# Side-chain replacements in a minibinder against a Steinernema glaseri TFIIB-type domain-containing protein

Target sequence: MKEKFPEYHYLVSNIQDLKYPATCHSCDSKLPTSQFFDCSRCSSSLGVPEVLVCGACVVRKHSDHVSEVSEASVLSAEEVAEALAQIGPSNWDPKREEAKVNKLASKVMTKMEKCGAEAKSTIQTIKKSAMTRKALNGHIDKLKLIYEEIKKGTEALQQASGVIDKYLSGLKD

Starting binder sequence: MFEELDKQLEKIEKEVKKGKVTKKIRMRLLRTLFFFAKIVRFIPFSLSEFESLIDDIERFNKGFKRILKLIEKQ

The target is a TFIIB-type domain-containing protein from Steinernema glaseri, and the binder has 74 residues. Every structure and outcome here is a computational prediction, not a measurement.

The site is helical, with nonpolar and aromatic target residues such as Val101, Met109, Leu143 and Tyr147 among charged ones such as Glu98, Glu113, Lys120 and Asp165. The binder meets it with helix 2, helix 3 and the loop between them. Each variant is made from, and compared with, the best design so far, called the parent sequence. All replacements are in the binder.

## p.Ile43Tyr and p.Lys65Arg

Together, p.Ile43Tyr and p.Lys65Arg have a strongly positive predicted effect. In helix 3, Arg65 keeps the lysine's packing against target Met109 and its salt bridge to Glu113, while adding hydrogen bonds to Thr110 and the Ser106 backbone. Arginine's broad guanidinium group suits such a cluster of acceptors.

In the loop, Tyr43 gives up the isoleucine's packing against target Tyr147, but its backbone hydrogen bonding now includes Lys151 as well as Tyr147. Binder Phe45 also gains contacts with target Lys144 and Tyr147. Either replacement could explain the gain, and both enter the parent sequence.

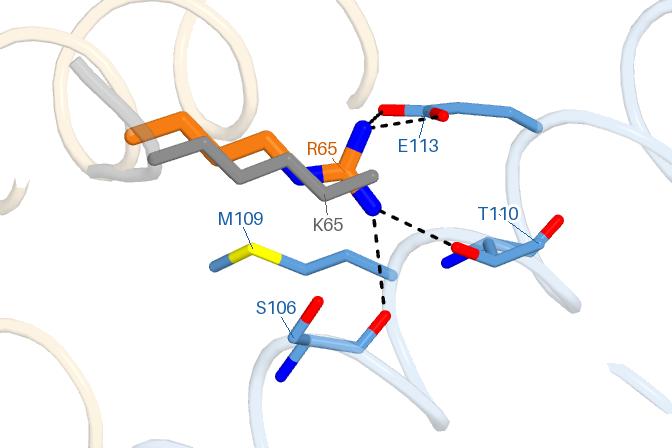
The p.Lys65Arg site, with the old side chain gray, the new one orange, and target Ser106, Met109, Thr110 and Glu113 blue. Only one of the repeated predictions is pictured each time, with dashes for its possible hydrogen bonds; the discussion ignores those that don't recur across predictions.

## p.Arg31Gln and p.Tyr43Val

The predicted effect of p.Arg31Gln with p.Tyr43Val is negative. Neutral Gln31 in helix 2 cannot keep the arginine's salt bridge to target Asp165. Val43 retains a backbone hydrogen bond to target Tyr147 but not Lys151, and binder Arg41 and Phe45 lose backbone hydrogen bonds too. The cost may come from either region or both, and the parent sequence stays.

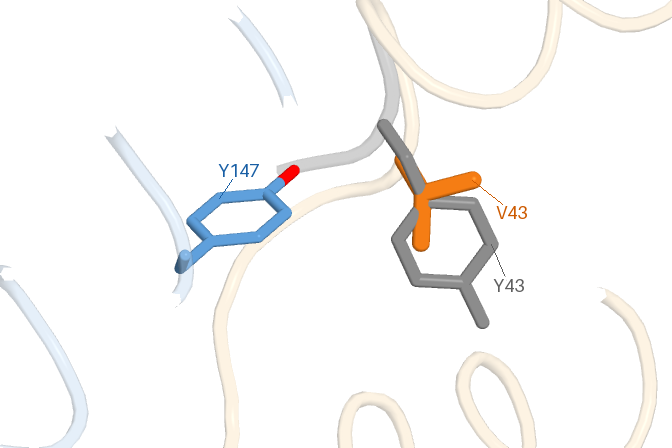
The p.Tyr43Val replacement beside target Tyr147.

## p.Ile57Val and p.Asn61Pro

Combining p.Ile57Val and p.Asn61Pro in helix 3 has a strongly negative predicted effect. Val57 still rests against target Met112. Pro61 touches target Met109 and Glu113 but lacks the asparagine's hydrogen bond to Glu113. The binder shifts, and its Arg31 loses the salt bridge to target Asp165. Proline has no backbone amide hydrogen, so a disturbed helix is a plausible cause. Neither replacement is kept.

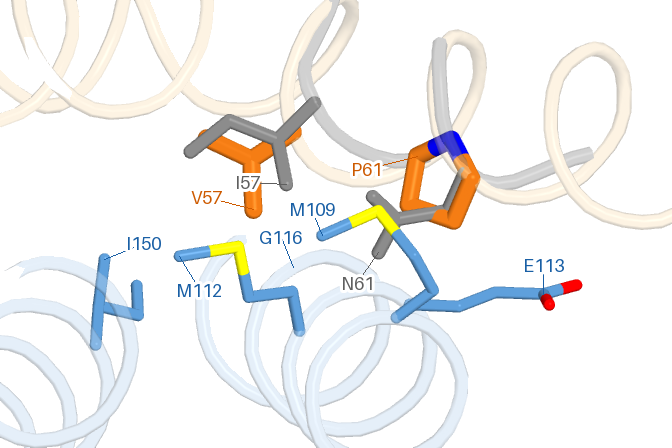
The p.Ile57Val and p.Asn61Pro sites near target Met109, Met112 and Glu113, with the old binder overlaid on the new pose.

## p.Arg26His and p.Met27Ile

For p.Arg26His and p.Met27Ile in helix 2, the predicted effect is negative. His26 hydrogen-bonds to target Glu98 and Asn102, whereas arginine forms a salt bridge with Glu98. Ile27 contacts target Leu168, as methionine does. A mostly neutral histidine may be a poorer partner for the glutamate, although isoleucine's lower helix propensity could also matter. The parent sequence stands.

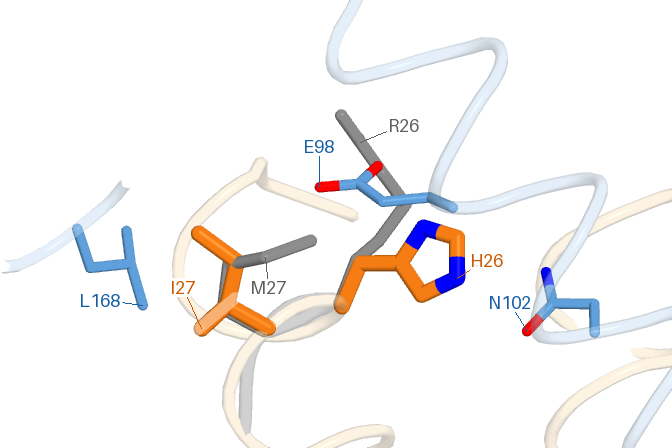
The p.Arg26His and p.Met27Ile sites with target Glu98, Asn102 and Leu168, the old binder superimposed on the new pose.

## p.Phe45Ala and p.Leu68Ile

The variant carrying p.Phe45Ala and p.Leu68Ile shows a negative predicted effect and is dropped. The loop's Phe45 lies across target Leu143, Lys144 and Tyr147, while little Ala45 reaches only Tyr147 and loses the backbone hydrogen bond to it. In helix 3, Ile68 only grazes target Asn102, against which leucine packs. Lost packing at either position could be responsible.

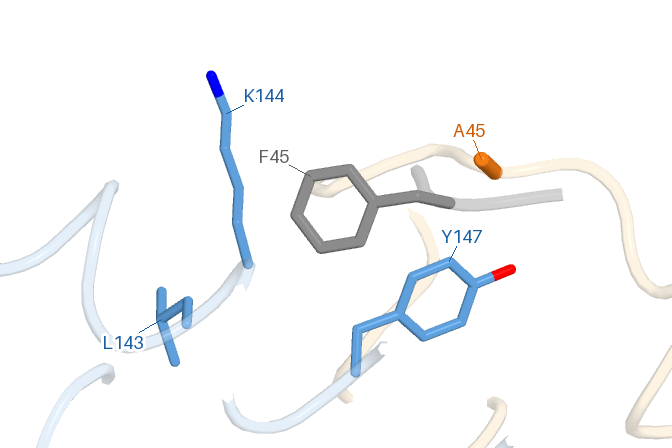
The p.Phe45Ala replacement with target Leu143, Lys144 and Tyr147.

## p.Phe34Leu and p.Arg65Lys

Pairing p.Phe34Leu with p.Arg65Lys gives a negative predicted effect. In helix 2, Phe34 packs against target Val101, Ser161 and Ile164, but Leu34 meets Gln158 and Gly162 instead. Lys65 keeps its contacts with target Met109, Thr110 and Glu113 while losing the Ser106 backbone. Both smaller side chains seem to fit less fully, and neither is retained.

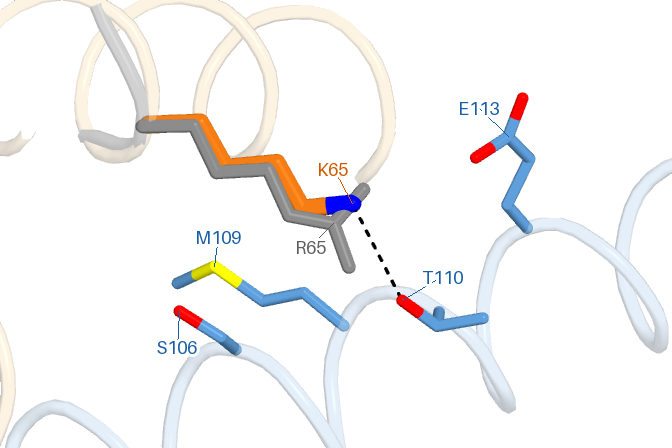
The p.Arg65Lys site with target Ser106, Met109, Thr110 and Glu113, the old binder overlaid on the new pose.

## p.Phe50Trp and p.Asn61Tyr

With p.Phe50Trp and p.Asn61Tyr, the predicted effect is strongly negative. In helix 3 of the parent sequence, Phe50 sits among target Ala119, Leu143 and Tyr147, and Asn61 meets Met109 and Glu113. The variant cannot be placed reliably on the target, so its contacts are unknown, and crowding by the larger side chains is only a guess. It is discarded.

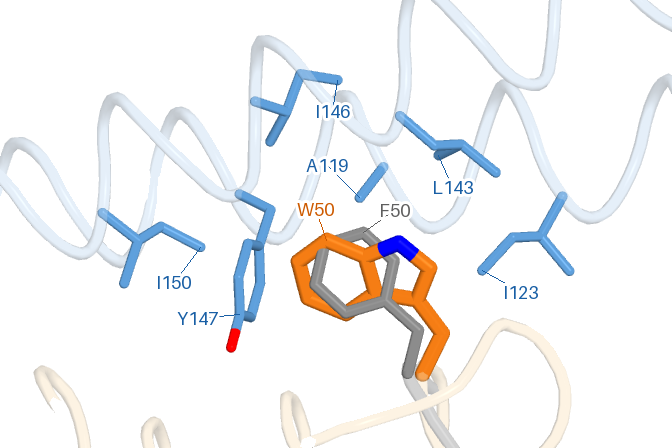
The p.Phe50Trp site near target Ala119, Leu143 and Tyr147, with the variant superimposed on the earlier design's pose.

## p.Phe45Tyr and p.Arg65Lys

The replacements p.Phe45Tyr and p.Arg65Lys produce a large negative predicted effect. Tyr45 still packs against target Tyr147 but loses Leu143, Lys144 and the backbone hydrogen bond, perhaps because its hydroxyl fits poorly there. Lys65 retains target Met109 and Glu113 without the hydrogen bonds to Ser106 and Thr110. Their contributions cannot be separated, and the parent sequence is unchanged.

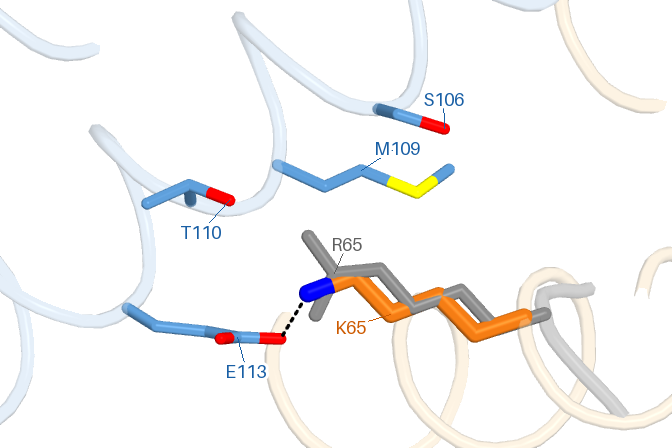
The p.Arg65Lys replacement facing target Ser106, Met109, Thr110 and Glu113.

## p.Lys23Arg and p.Phe64Leu

Introducing p.Lys23Arg and p.Phe64Leu has a negative predicted effect. Lys23 in helix 2 only brushes target Leu171, and Arg23 finds no lasting partner. In helix 3, Leu64 keeps the phenylalanine's contact with target Met109 but loses Ala105. The binder moves, separating its Leu33 from target Ala105 and Leu157 and its Phe34 from Val101. A ring at position 64 may help seat both helices. Neither replacement goes forward.

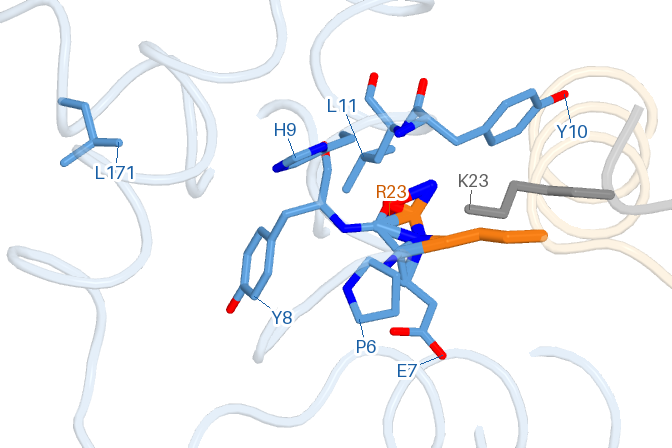
The p.Lys23Arg site with target Pro6 through Leu11 and Leu171.

## p.Phe34Val and p.Phe50Leu

When p.Phe34Val accompanies p.Phe50Leu, the predicted effect is negative. Of the phenylalanine's target partners, Val34 keeps only Ser161. Leu50 holds target Leu143 and Tyr147 and trades Ala119 for Ile123. As in the Leu34 variant, binder Ala37 loses target Leu157, suggesting that the ring at position 34 supports nearby packing. The parent sequence keeps both phenylalanines.

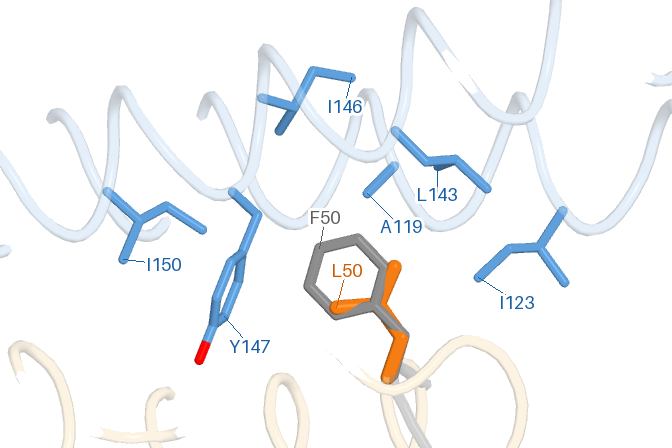
The p.Phe50Leu replacement among target Ala119, Ile123, Leu143 and Tyr147.

## p.Lys23Phe and p.Phe64Tyr

The predicted effect of p.Lys23Phe with p.Phe64Tyr is positive. Tyr64 keeps an aromatic ring against target Met109 and, although it no longer packs against Ala105, gains a hydrogen bond to Asn102. Tyrosine suits this border between nonpolar and polar surface. Phe23 has no persistent target contact, so position 64 offers the likelier explanation, though no variant isolates it. Both replacements join the parent sequence.

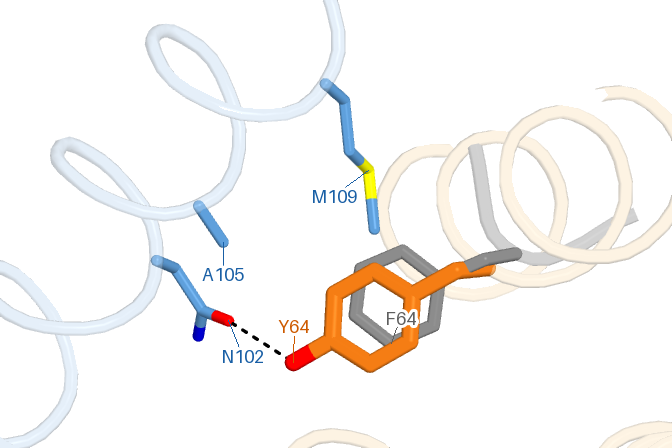
The p.Phe64Tyr replacement with target Asn102, Ala105 and Met109.

## p.Arg31Gln and p.Lys38Arg

In helix 2, p.Arg31Gln and p.Lys38Arg have a roughly neutral predicted effect. The binder shifts, and Gln31 gives up the salt bridge to target Asp165 for a glancing contact with target Ile15. Arg38 skims target Gln158, as lysine does, and also target Glu7. The salt bridge appears dispensable in this setting, but the parent sequence stays.

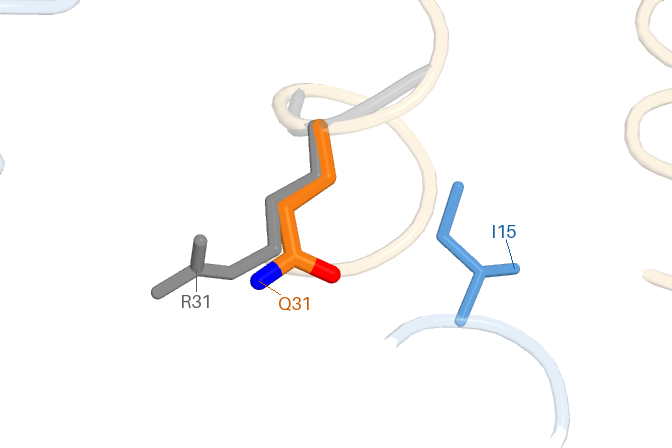
The p.Arg31Gln site near target Ile15, with the old binder overlaid on the new pose.

## p.Leu30Met and p.Arg41Asp

For p.Leu30Met with p.Arg41Asp, both in helix 2, the predicted effect is about neutral. Met30 keeps the leucine's contacts with target Glu98 and Val101 and also reaches Ile164. Asp41 forms a salt bridge with target Lys151, replacing a backbone hydrogen bond, but brings negative charge close to Glu155. Binder Tyr64 and Arg65 lose their hydrogen bonds to target Asn102 and Ser106, respectively. Gains and losses may cancel, and neither replacement is adopted.

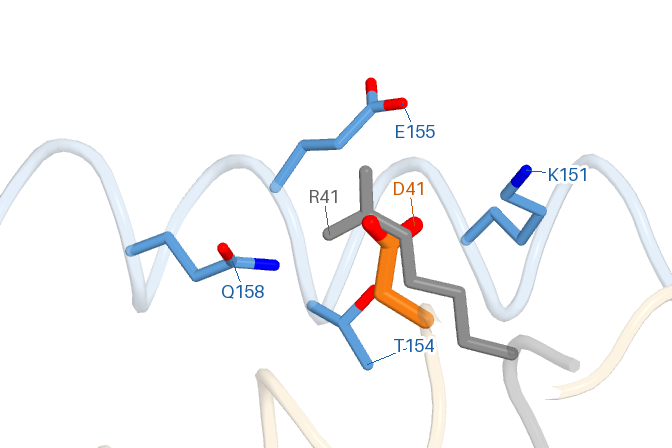
The p.Arg41Asp replacement with target Lys151, Thr154, Glu155 and Gln158.

## p.Leu30Met and p.Lys62Ala

The pair p.Leu30Met and p.Lys62Ala is essentially neutral in predicted effect. Met30 again adds target Ile164, while position 62 in helix 3 has no stable target partner as lysine or alanine. The binder shifts, and its Arg65 loses the hydrogen bond to target Ser106. The extra packing brings no evident net benefit, so the parent sequence remains.

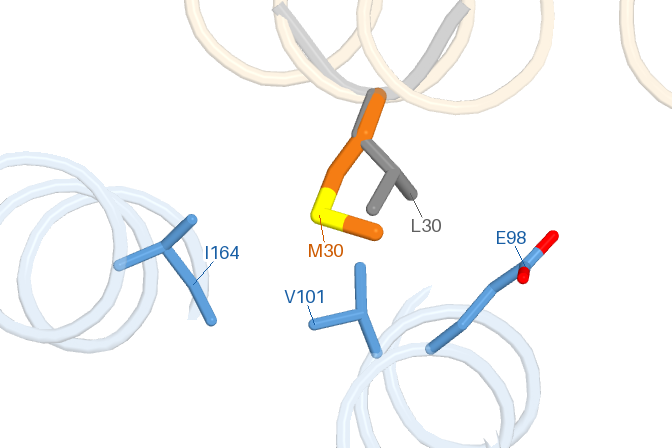
The p.Leu30Met site with target Glu98, Val101 and Ile164, the old binder superimposed on the new pose.

## p.Lys24Glu and p.Tyr43Val

Making p.Lys24Glu and p.Tyr43Val has a near-neutral predicted effect, and neither is kept. Position 24 in helix 2 makes no sustained target contact with either charge. Val43 again preserves the backbone hydrogen bond to target Tyr147 and loses the one to Lys151. Tyrosine therefore seems inessential here. The earlier Val43 variant also loses backbone bonds at neighbouring binder residues and the Arg31 salt bridge, which may explain the difference.

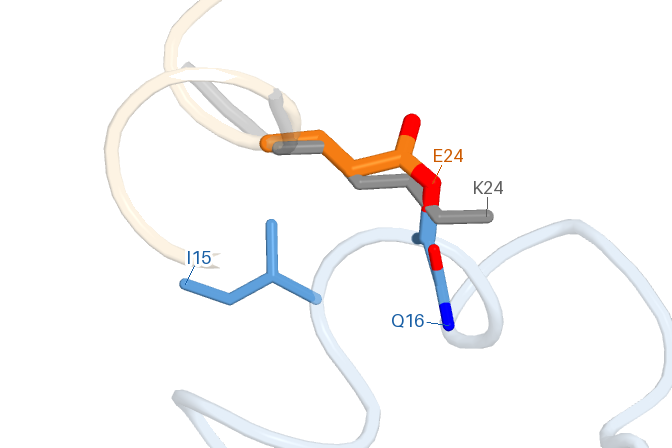
The p.Lys24Glu site with target Ile15 and Gln16, the old binder overlaid on the new pose.

## The resulting design

The best design carries p.Lys23Phe, p.Ile43Tyr, p.Phe64Tyr and p.Lys65Arg. Their combined predicted effect is strongly positive relative to the start, and the interface is modelled with confidence.

Final binder sequence: MFEELDKQLEKIEKEVKKGKVTFKIRMRLLRTLFFFAKIVRFYPFSLSEFESLIDDIERFNKGYRRILKLIEKQ

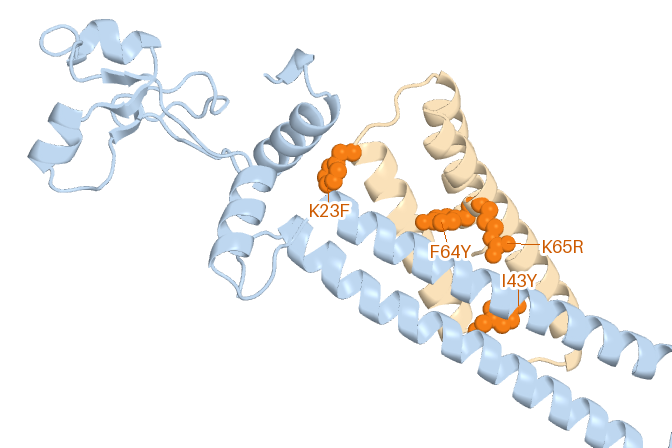
The whole final complex, with the target pale blue, the binder pale orange and side chains that differ from the start as orange spheres.

## What this target wants from a binder

The predictions favor phenylalanine at binder position 34 against target Val101 and Ile164, at 45 against Leu143, Lys144 and Tyr147, and at 50 against Ala119, Leu143 and Tyr147. Around target Met109, they favor side chains that both pack and hydrogen-bond: binder Tyr64 toward Asn102, and Arg65 toward Ser106, Thr110 and Glu113. Binder Arg26 complements target Glu98. Binder Glu51, Asp55 and Glu58 pair with target lysines, though no variant tests them.

Binder positions 24, 30, 31, 38, 41, 43 and 62 appear more tolerant, although Gln31 and Val43 are unfavorable together. The predictions argue against shrinking the interface rings at 34, 45, 50 and 64, adding a hydroxyl at 45, enlarging 50 and 61 together, or putting proline within helix 3. Because every variant carries paired replacements, each single-position preference remains an inference.